# A minibinder against a DUF968 domain-containing protein

The target is a DUF968 domain-containing protein from Vibrionaceae, or possibly one domain of it.

Target sequence: MRMIVSKISDELITEKAKLEWLAYWRHFSTVKHRLCCEANCTAEHDYGVLVRKDGEERKVFVVPLCKAHSDNLERLEVSDGTEIISADLTL

The starting design is a helical minibinder of 91 residues: SLSEEEKKIMEKVYEKVSEILKKYGLKELEEKLKEGLKKGKHFALIVPQLKAALIKLGKDEKAKKAAKELAKVFEESFEETQKIIEKILNQ

Computed backbone of the complex, before any changes:
Amino acid sequence: MRMIVSKISDELITEKAKLEWLAYWRHFSTVKHRLCCEANCTAEHDYGVLVRKDGEERKVFVVPLCKAHSDNLERLEVSDGTEIISADLTL
Amino acid sequence: SLSEEEKKIMEKVYEKVSEILKKYGLKELEEKLKEGLKKGKHFALIVPQLKAALIKLGKDEKAKKAAKELAKVFEESFEETQKIIEKILNQ
Repeated sequence: MRMIVSKISDELITEKAKLEWLAYWRHFSTVKHRLCCEANCTAEHDYGVLVRKDGEERKVFVVPLCKAHSDNLERLEVSDGTEIISADLTL
Repeated sequence: SLSEEEKKIMEKVYEKVSEILKKYGLKELEEKLKEGLKKGKHFALIVPQLKAALIKLGKDEKAKKAAKELAKVFEESFEETQKIIEKILNQ
């Protein structure tokens, strides 16, 4: 089953916020590589991007993306082995 | 673990955040922040999750106003808090 995510757009999503979410994703991820998570992308990631997963509209997650995919795609397929990390305030 | 100075920085930012959440009637978010701090959650985990929570409320006018005021708090405290965030997230 392919995992599809949709980017969340908001005026609060600044470059600083995306860098902060990238550090957040790296903190929890068990994967060491620095690759963009778009299924067909070979670039390194630049940003952590807030997304919703298809079928889980109440939850928000962070995924790592290169600048191009961070800026340009609303909806994307996540590569196999990518961990999506919860950003919900559930501590 | 955080130094006493780092803990004071986190508490001051938390108090400003709590005041803004109360001002705009965002009680559930304020209560979750209090719970996280009482459980010893690091500041670095709370801020990204709070930003995501405000974005989830996106169309709520109270949440938009709170987010604008919170953005000012985060910007004003950026230099002090960024190093604390990096310290925790790089562990």

The site on the target takes in a loop around L12, a helical face running from K16 to F28, the residues L50, R58 and V60, and the tail from A87 to L91. All structures and binding effects here come from computation, not experiment.

Each variant carries substitutions in the binder and is compared with the reference, the best design so far. Substitutions carry forward only when their variant becomes the reference.

## Binder helix 3 and its surroundings

Binder I55, on helix 3, lies against target D10, L12, I13, W21 and L50. With I55V, would the complex be more or less stable?

It is predicted to be about equally stable, so the reference stays. Valine loses W21 but keeps the other partners, which suggests that a slightly smaller branched side chain fills enough of this largely hydrophobic patch.

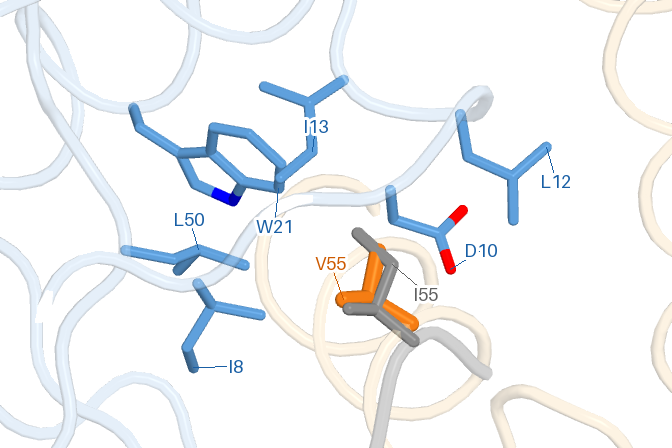
Binder I55V, with the old side chain in gray, the new one in orange, and target residues including L12, I13 and W21 in blue. Only one of the repeated predictions is pictured each time, with dashes for its possible hydrogen bonds; the text goes by what most predictions agree on, which may be fewer bonds.

On helix 3, binder P48 touches target Y24 and hydrogen-bonds through its backbone to W21. Binder K56 forms a salt bridge with target D88, touches V60 and hydrogen-bonds to the R58 backbone. Should P48K+K56A be considered a gain-of-binding variant?

No, it loses a great deal of predicted binding. The binder can no longer be placed reliably on the target. Losing the compact proline, the salt bridge or both could be responsible.

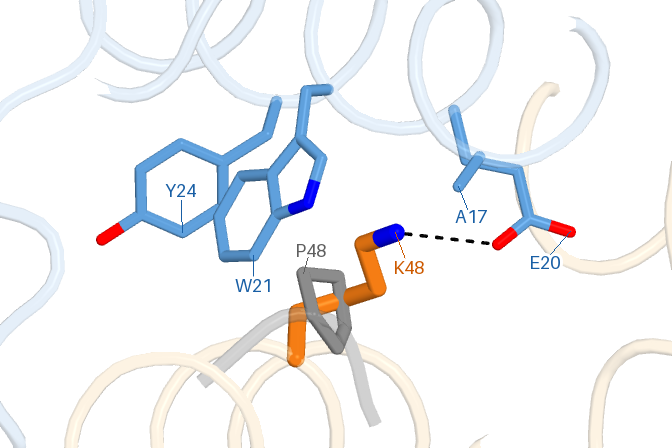
Binder P48K with target A17, E20, W21 and Y24.

Binder K39, in a loop, only grazes target L91. Is K39V likely to hurt the interaction?

No, the predicted interaction stays about the same. Valine has no lasting partner, while binder E35 picks up target L91 and binder K41 shifts from L91 to the target T90 backbone. Position 39 appears peripheral, and the reference stands.

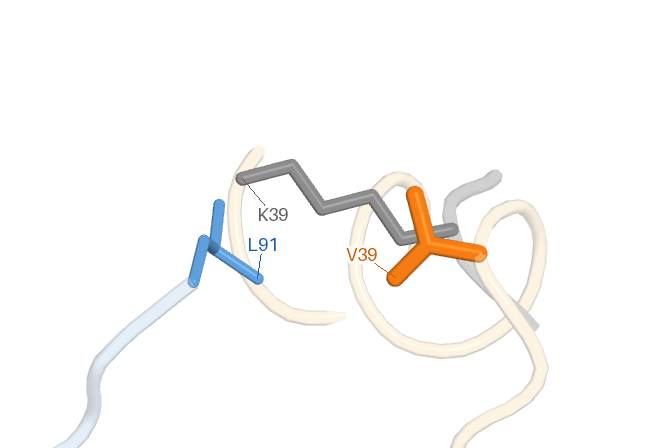
Binder K39V with target L91.

Binder K32, on helix 2, rests on target L89, which binder L50 on helix 3 just brushes. Is K32N+L50F a help, a hindrance or neither?

It is a predicted hindrance, and no dependable bound arrangement emerges. Asparagine may be too short to reach the tail, or phenylalanine may crowd it, but their effects cannot be separated.

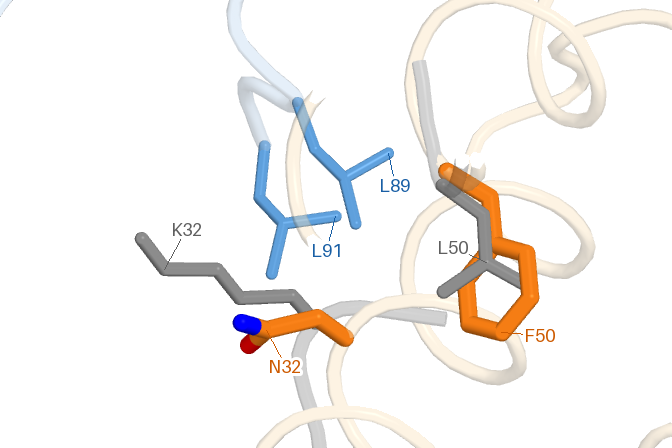
Binder K32N+L50F with target L89 and L91.

On helix 3, binder V47 lightly touches target E20, while binder I55 occupies the patch around target I13 and W21. Would V47A+I55V make the complex more or less stable?

Its computed stability is about the same, and the reference stays. Alanine still skims target E20, and valine again gives up W21. Neither trimmed side chain seems to lose anything essential.

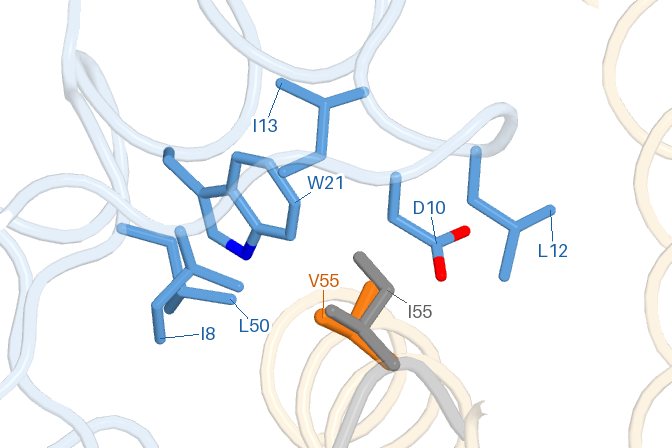
Binder I55V with target I8, D10, L12, I13, W21 and L50.

Binder P48 sits beside the rings of target W21 and Y24. Does P48I count as a gain-of-binding variant?

No, it loses predicted binding, and its position on the target is uncertain. Together with the earlier lysine variant, this suggests that proline's compact ring or backbone geometry suits the spot better than a larger side chain.

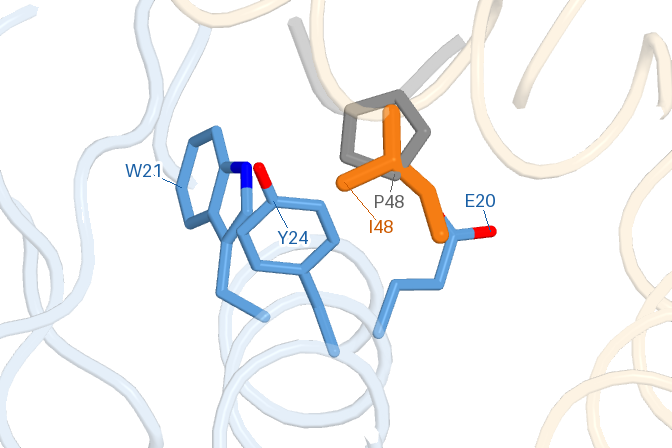
Binder P48I with target E20, W21 and Y24.

Binder K51, on helix 3, forms a salt bridge with target E20, while binder I85 on helix 4 has no regular partner. Is K51V+I85M likely to hurt the interaction?

Yes, it is predicted to hurt it. The modelled complex is too uncertain to read new contacts from. Removing the positive charge opposite target E20 is a plausible cause, though I85M may contribute.

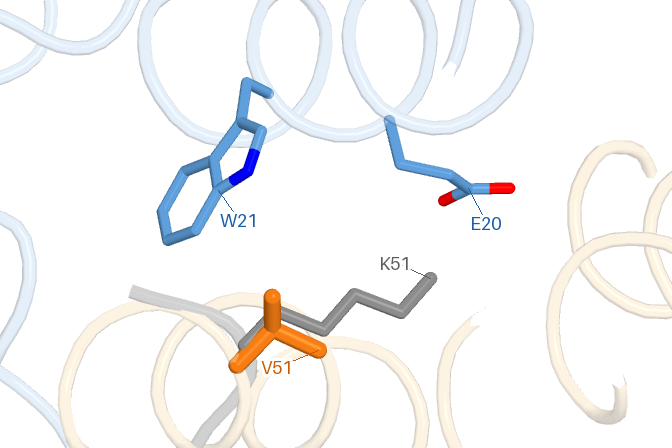
Binder K51V with target E20 and W21.

## The target's tail

On helix 3, binder H42 makes no consistent contact, and binder A53 lies against target L89. What is the verdict on H42E+A53R: help, hindrance or neither?

It helps predicted binding, and this variant becomes the reference. Binder R53 forms a salt bridge with target D88 and a hydrogen bond to the L91 backbone, while binder E42 has no steady partner. Binder Q49 gains hydrogen bonds to the target L89 and T90 backbones, although binder K32 and K41 lose their tail packing. Arginine's reach and charge probably help secure the tail, but this pair does not isolate its effect.

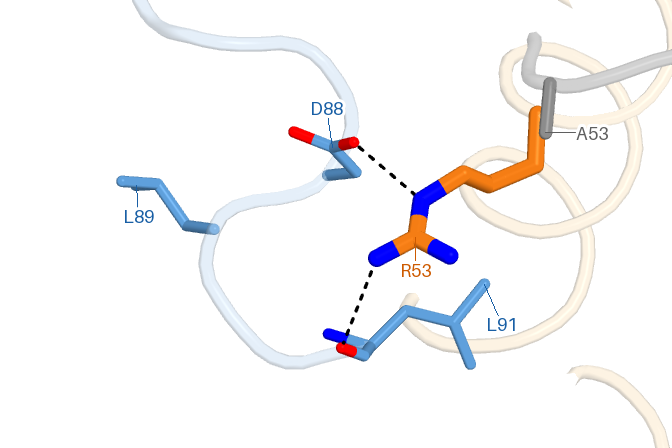
Binder A53R with target D88, L89 and L91.

Binder V47 is just within reach of target E20, and binder R53 holds target D88 and L91. With V47R+R53A, would the complex be more or less stable?

It is predicted to be much less stable. Binder R47 gains a salt bridge with target E20, but A53 lets go of the tail, and binder Q49 loses contacts with target T90. The new charge pair apparently cannot make up for these losses.

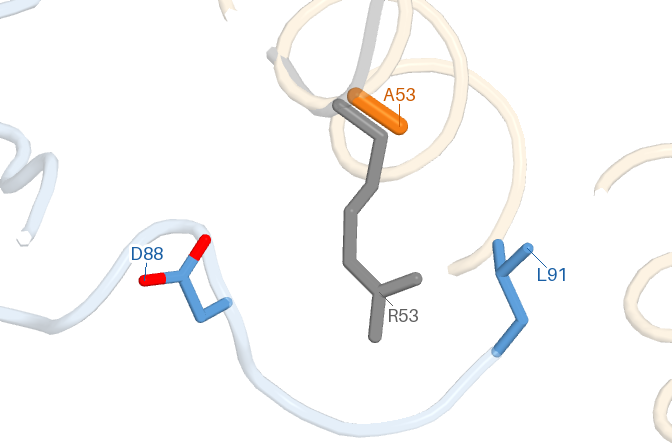
Binder R53A with target D88 and L91.

## The target's helix and the loop before it

On helix 4, binder A71 scarcely reaches target L12, and binder F78 leans on target K16. Should A71L+F78Y be considered a gain-of-binding variant?

Yes, it gains predicted binding and becomes the reference. Leucine now sits against target L12, tyrosine keeps K16, and binder I85 picks up target L19. Better burial of L12 is a likely benefit, though either substitution could supply the gain.

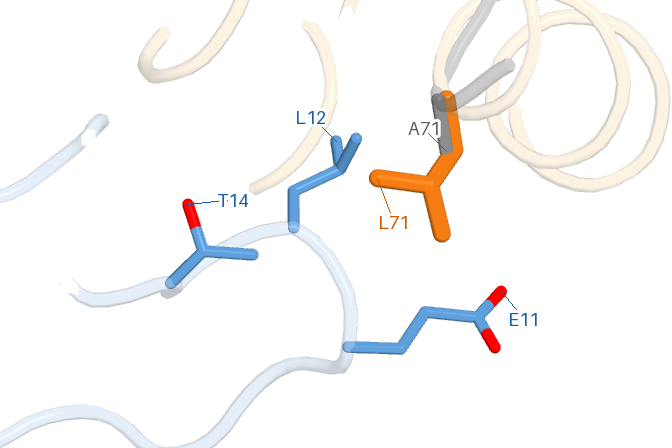
Binder A71L with target E11, L12 and T14.

Binder Y78 contacts target K16, and binder I85 covers target L19 and E20. Is Y78D+I85R likely to harm the interaction?

Yes, the prediction is that it does. Aspartate forms a salt bridge with target K16, but arginine brings a positive charge near that same lysine. Binder I88 and L89 also lose contacts along the target helix. Repulsion and lost packing may together outweigh the bridge.

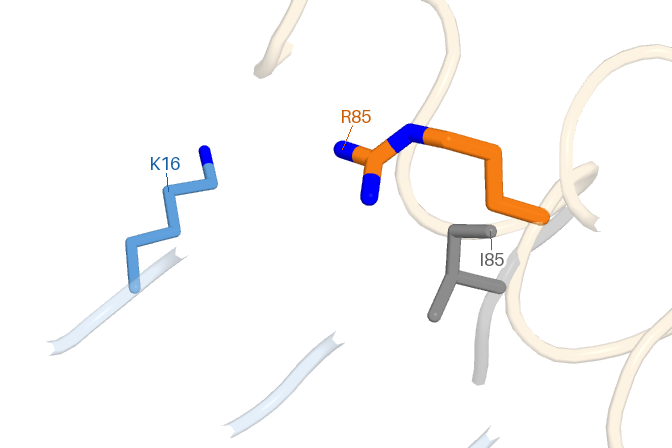
Binder I85R near target K16, with the old binder overlaid on the new pose.

Binder K51 pairs with the negative charge of target E20. Is K51Y a help, a hindrance or neither?

It is a large hindrance to predicted binding. Tyrosine meets target W21 but gives up the salt bridge. Contacts shift elsewhere too, with binder K68 gaining target L12 as binder L54 loses it. An aromatic ring seems a poor substitute for positive charge here.

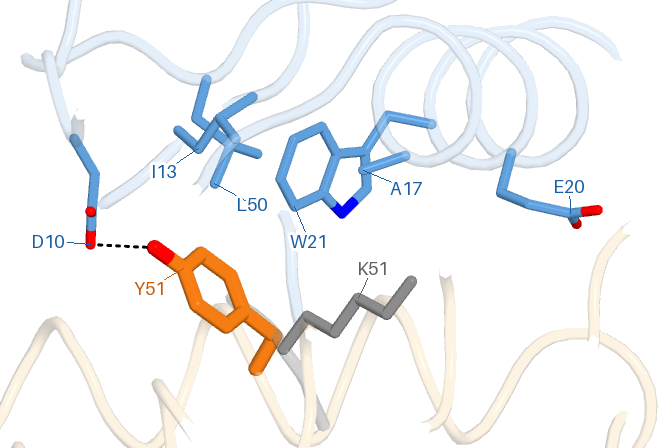
Binder K51Y with target residues including A17, E20 and W21.

Binder Y14, on helix 1, has no settled contact with the target, and binder V47 only brushes target E20. Would Y14F+V47R leave the complex more or less stable?

The modelled complex is more stable, and this variant becomes the reference. Binder F14 still has no steady partner, while R47 forms a salt bridge with target E20. Binder E42 and L50 gain tail packing, though I85 loses its hold on the target helix. The bridge plausibly pays off now that binder R53 is present, but Y14F may also play a part.

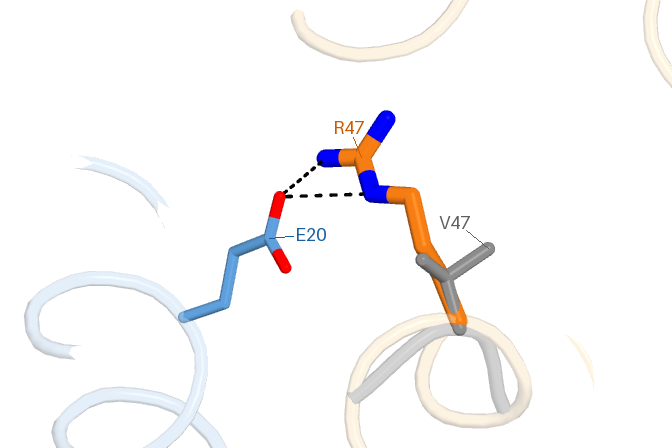
Binder V47R with target E20.

Binder L29, on helix 2, grazes target L91, while binder L45 on helix 3 nestles among target Y24, H27 and F28. Is L29M+L45E a gain-of-binding variant?

No, predicted binding falls sharply, and the binder finds no reliable placement. Burying a charged glutamate among aromatic rings is probably costly, although L29M is not tested separately.

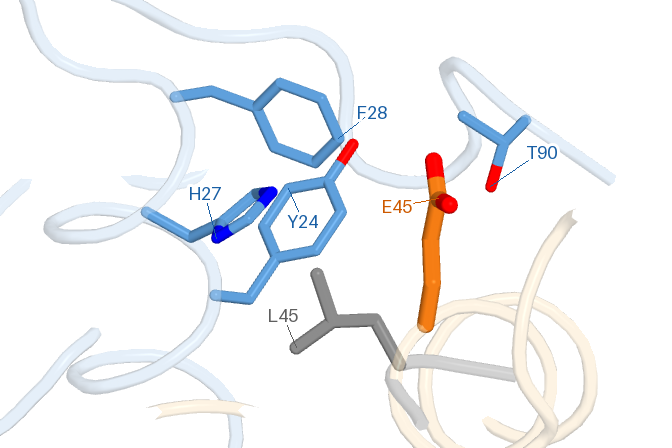
Binder L45E, overlaid on the earlier design's pose, with target Y24, H27, F28 and T90.

Binder K51 still makes its salt bridge with target E20. Is K51R likely to hurt the interaction?

No, it is predicted to help, and it joins the reference. Arginine keeps the bridge, lies against target A17 and W21, and hydrogen-bonds to the target L12 backbone. Its broad, flat tip seems to add packing and hydrogen bonding while retaining the charge that valine and tyrosine lack.

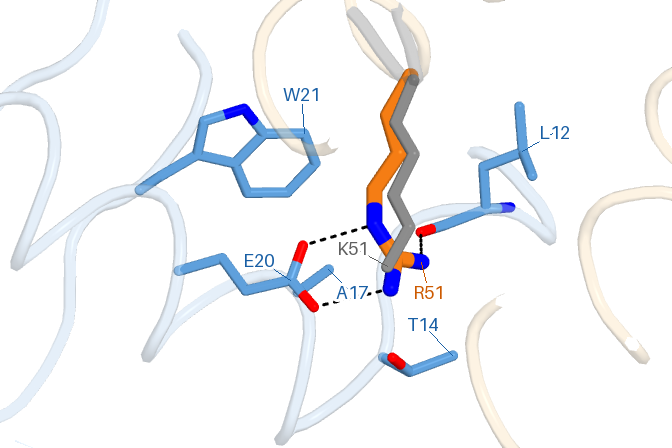
Binder K51R with target L12, T14, A17, E20 and W21.

Binder Y78 now lies across target K16 and E20. Would Y78A be a help, a hindrance or neither?

It is a major hindrance to computed binding. Alanine still touches target K16 but not E20, and binder E42 and L50 lose their tail packing. A large ring probably supplies needed surface here, which also fits the earlier aspartate variant.

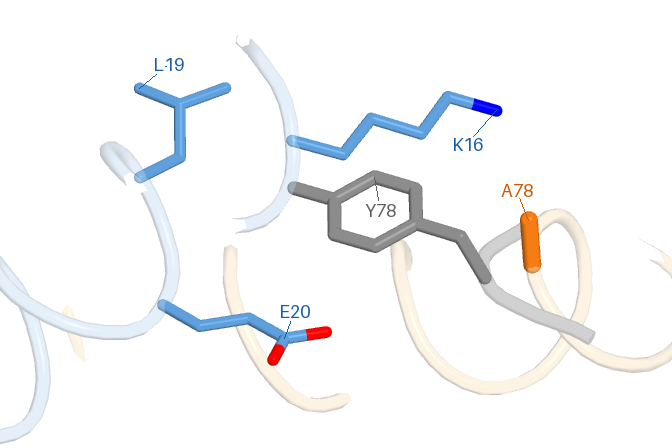
Binder Y78A with target K16, L19 and E20.

## The loop and tail flanking the site

On helix 4, binder A67 touches target L12, while binder E75 hydrogen-bonds to target T14 and forms a salt bridge with K16. With A67K+E75D, would the complex be more or less stable?

It is expected to be far less stable. Lysine keeps the target L12 contact, but aspartate loses T14 and hardly reaches K16. The shorter acid is the likelier cause, though the lysine may add a cost.

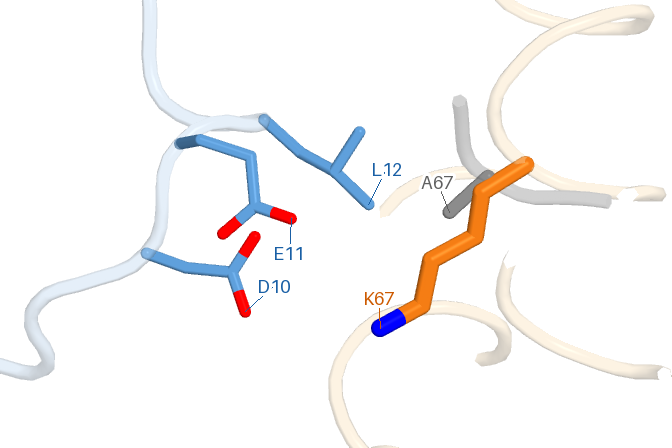
Binder A67K with target D10, E11 and L12.

Binder R53 pairs with target D88 and hydrogen-bonds to the L91 backbone. Should R53A alone be considered a gain-of-binding variant?

No, it loses predicted binding. Alanine keeps no regular contact, and the tail contacts picked up by binder K32 and K41 apparently do not compensate. This single substitution shows that the arginine contributes in its own right.

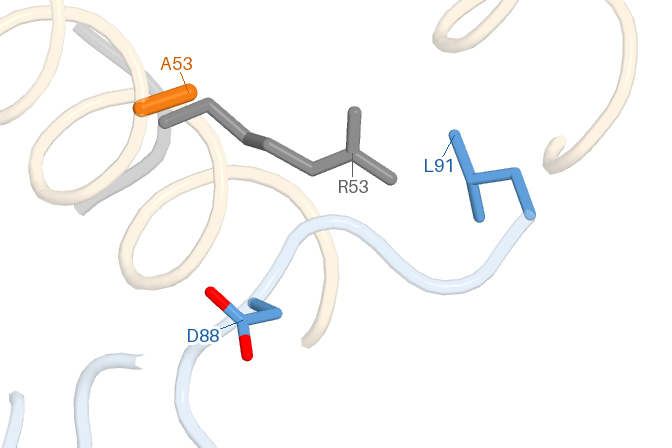
Binder R53A with target D88 and L91.

## The whole interface

The best design carries Y14F+H42E+V47R+K51R+A53R+A71L+F78Y. It is predicted to bind far better than the starting design, and its interface is modelled with confidence.

Final sequence: SLSEEEKKIMEKVFEKVSEILKKYGLKELEEKLKEGLKKGKEFALIRPQLRARLIKLGKDEKAKKAAKELLKVFEESYEETQKIIEKILNQ

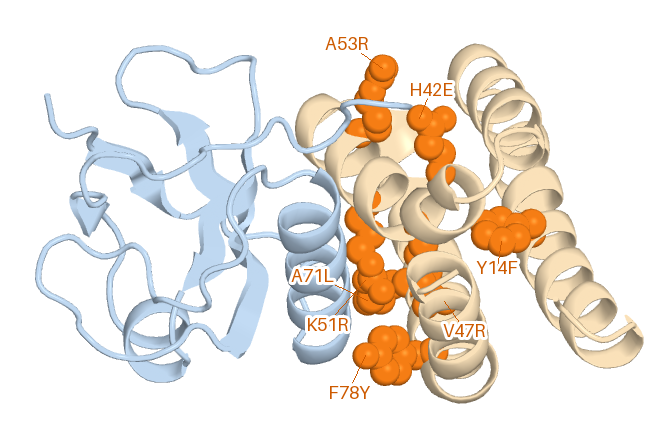
The final complex, with the target in pale blue, the binder in pale orange, and side chains that differ from the start as orange spheres.

The predictions favor long, positively charged side chains on binder helix 3, with R47 and R51 facing target E20, and R53 and K56 facing target D88. Single substitutions support arginine at 51 and 53, whereas the evidence for 47 and 56 comes from pairs. Binder Q49 adds hydrogen bonds along the target's tail.

Around these charges, they favor close packing: binder L45 among the target's aromatic rings, proline at 48, and isoleucine or valine at 55. On helix 4, the favored design has L71 against target L12, a glutamate at 75 long enough to reach target T14 and K16, and an aromatic ring at 78.

The predictions argue against replacing binder P48, removing the positive charge at 51 or 53, and shrinking 78. With less certainty, since they were tried only in pairs, they also disfavor an acid at 45, a shorter acid at 75, and a positive charge at 85 beside target K16.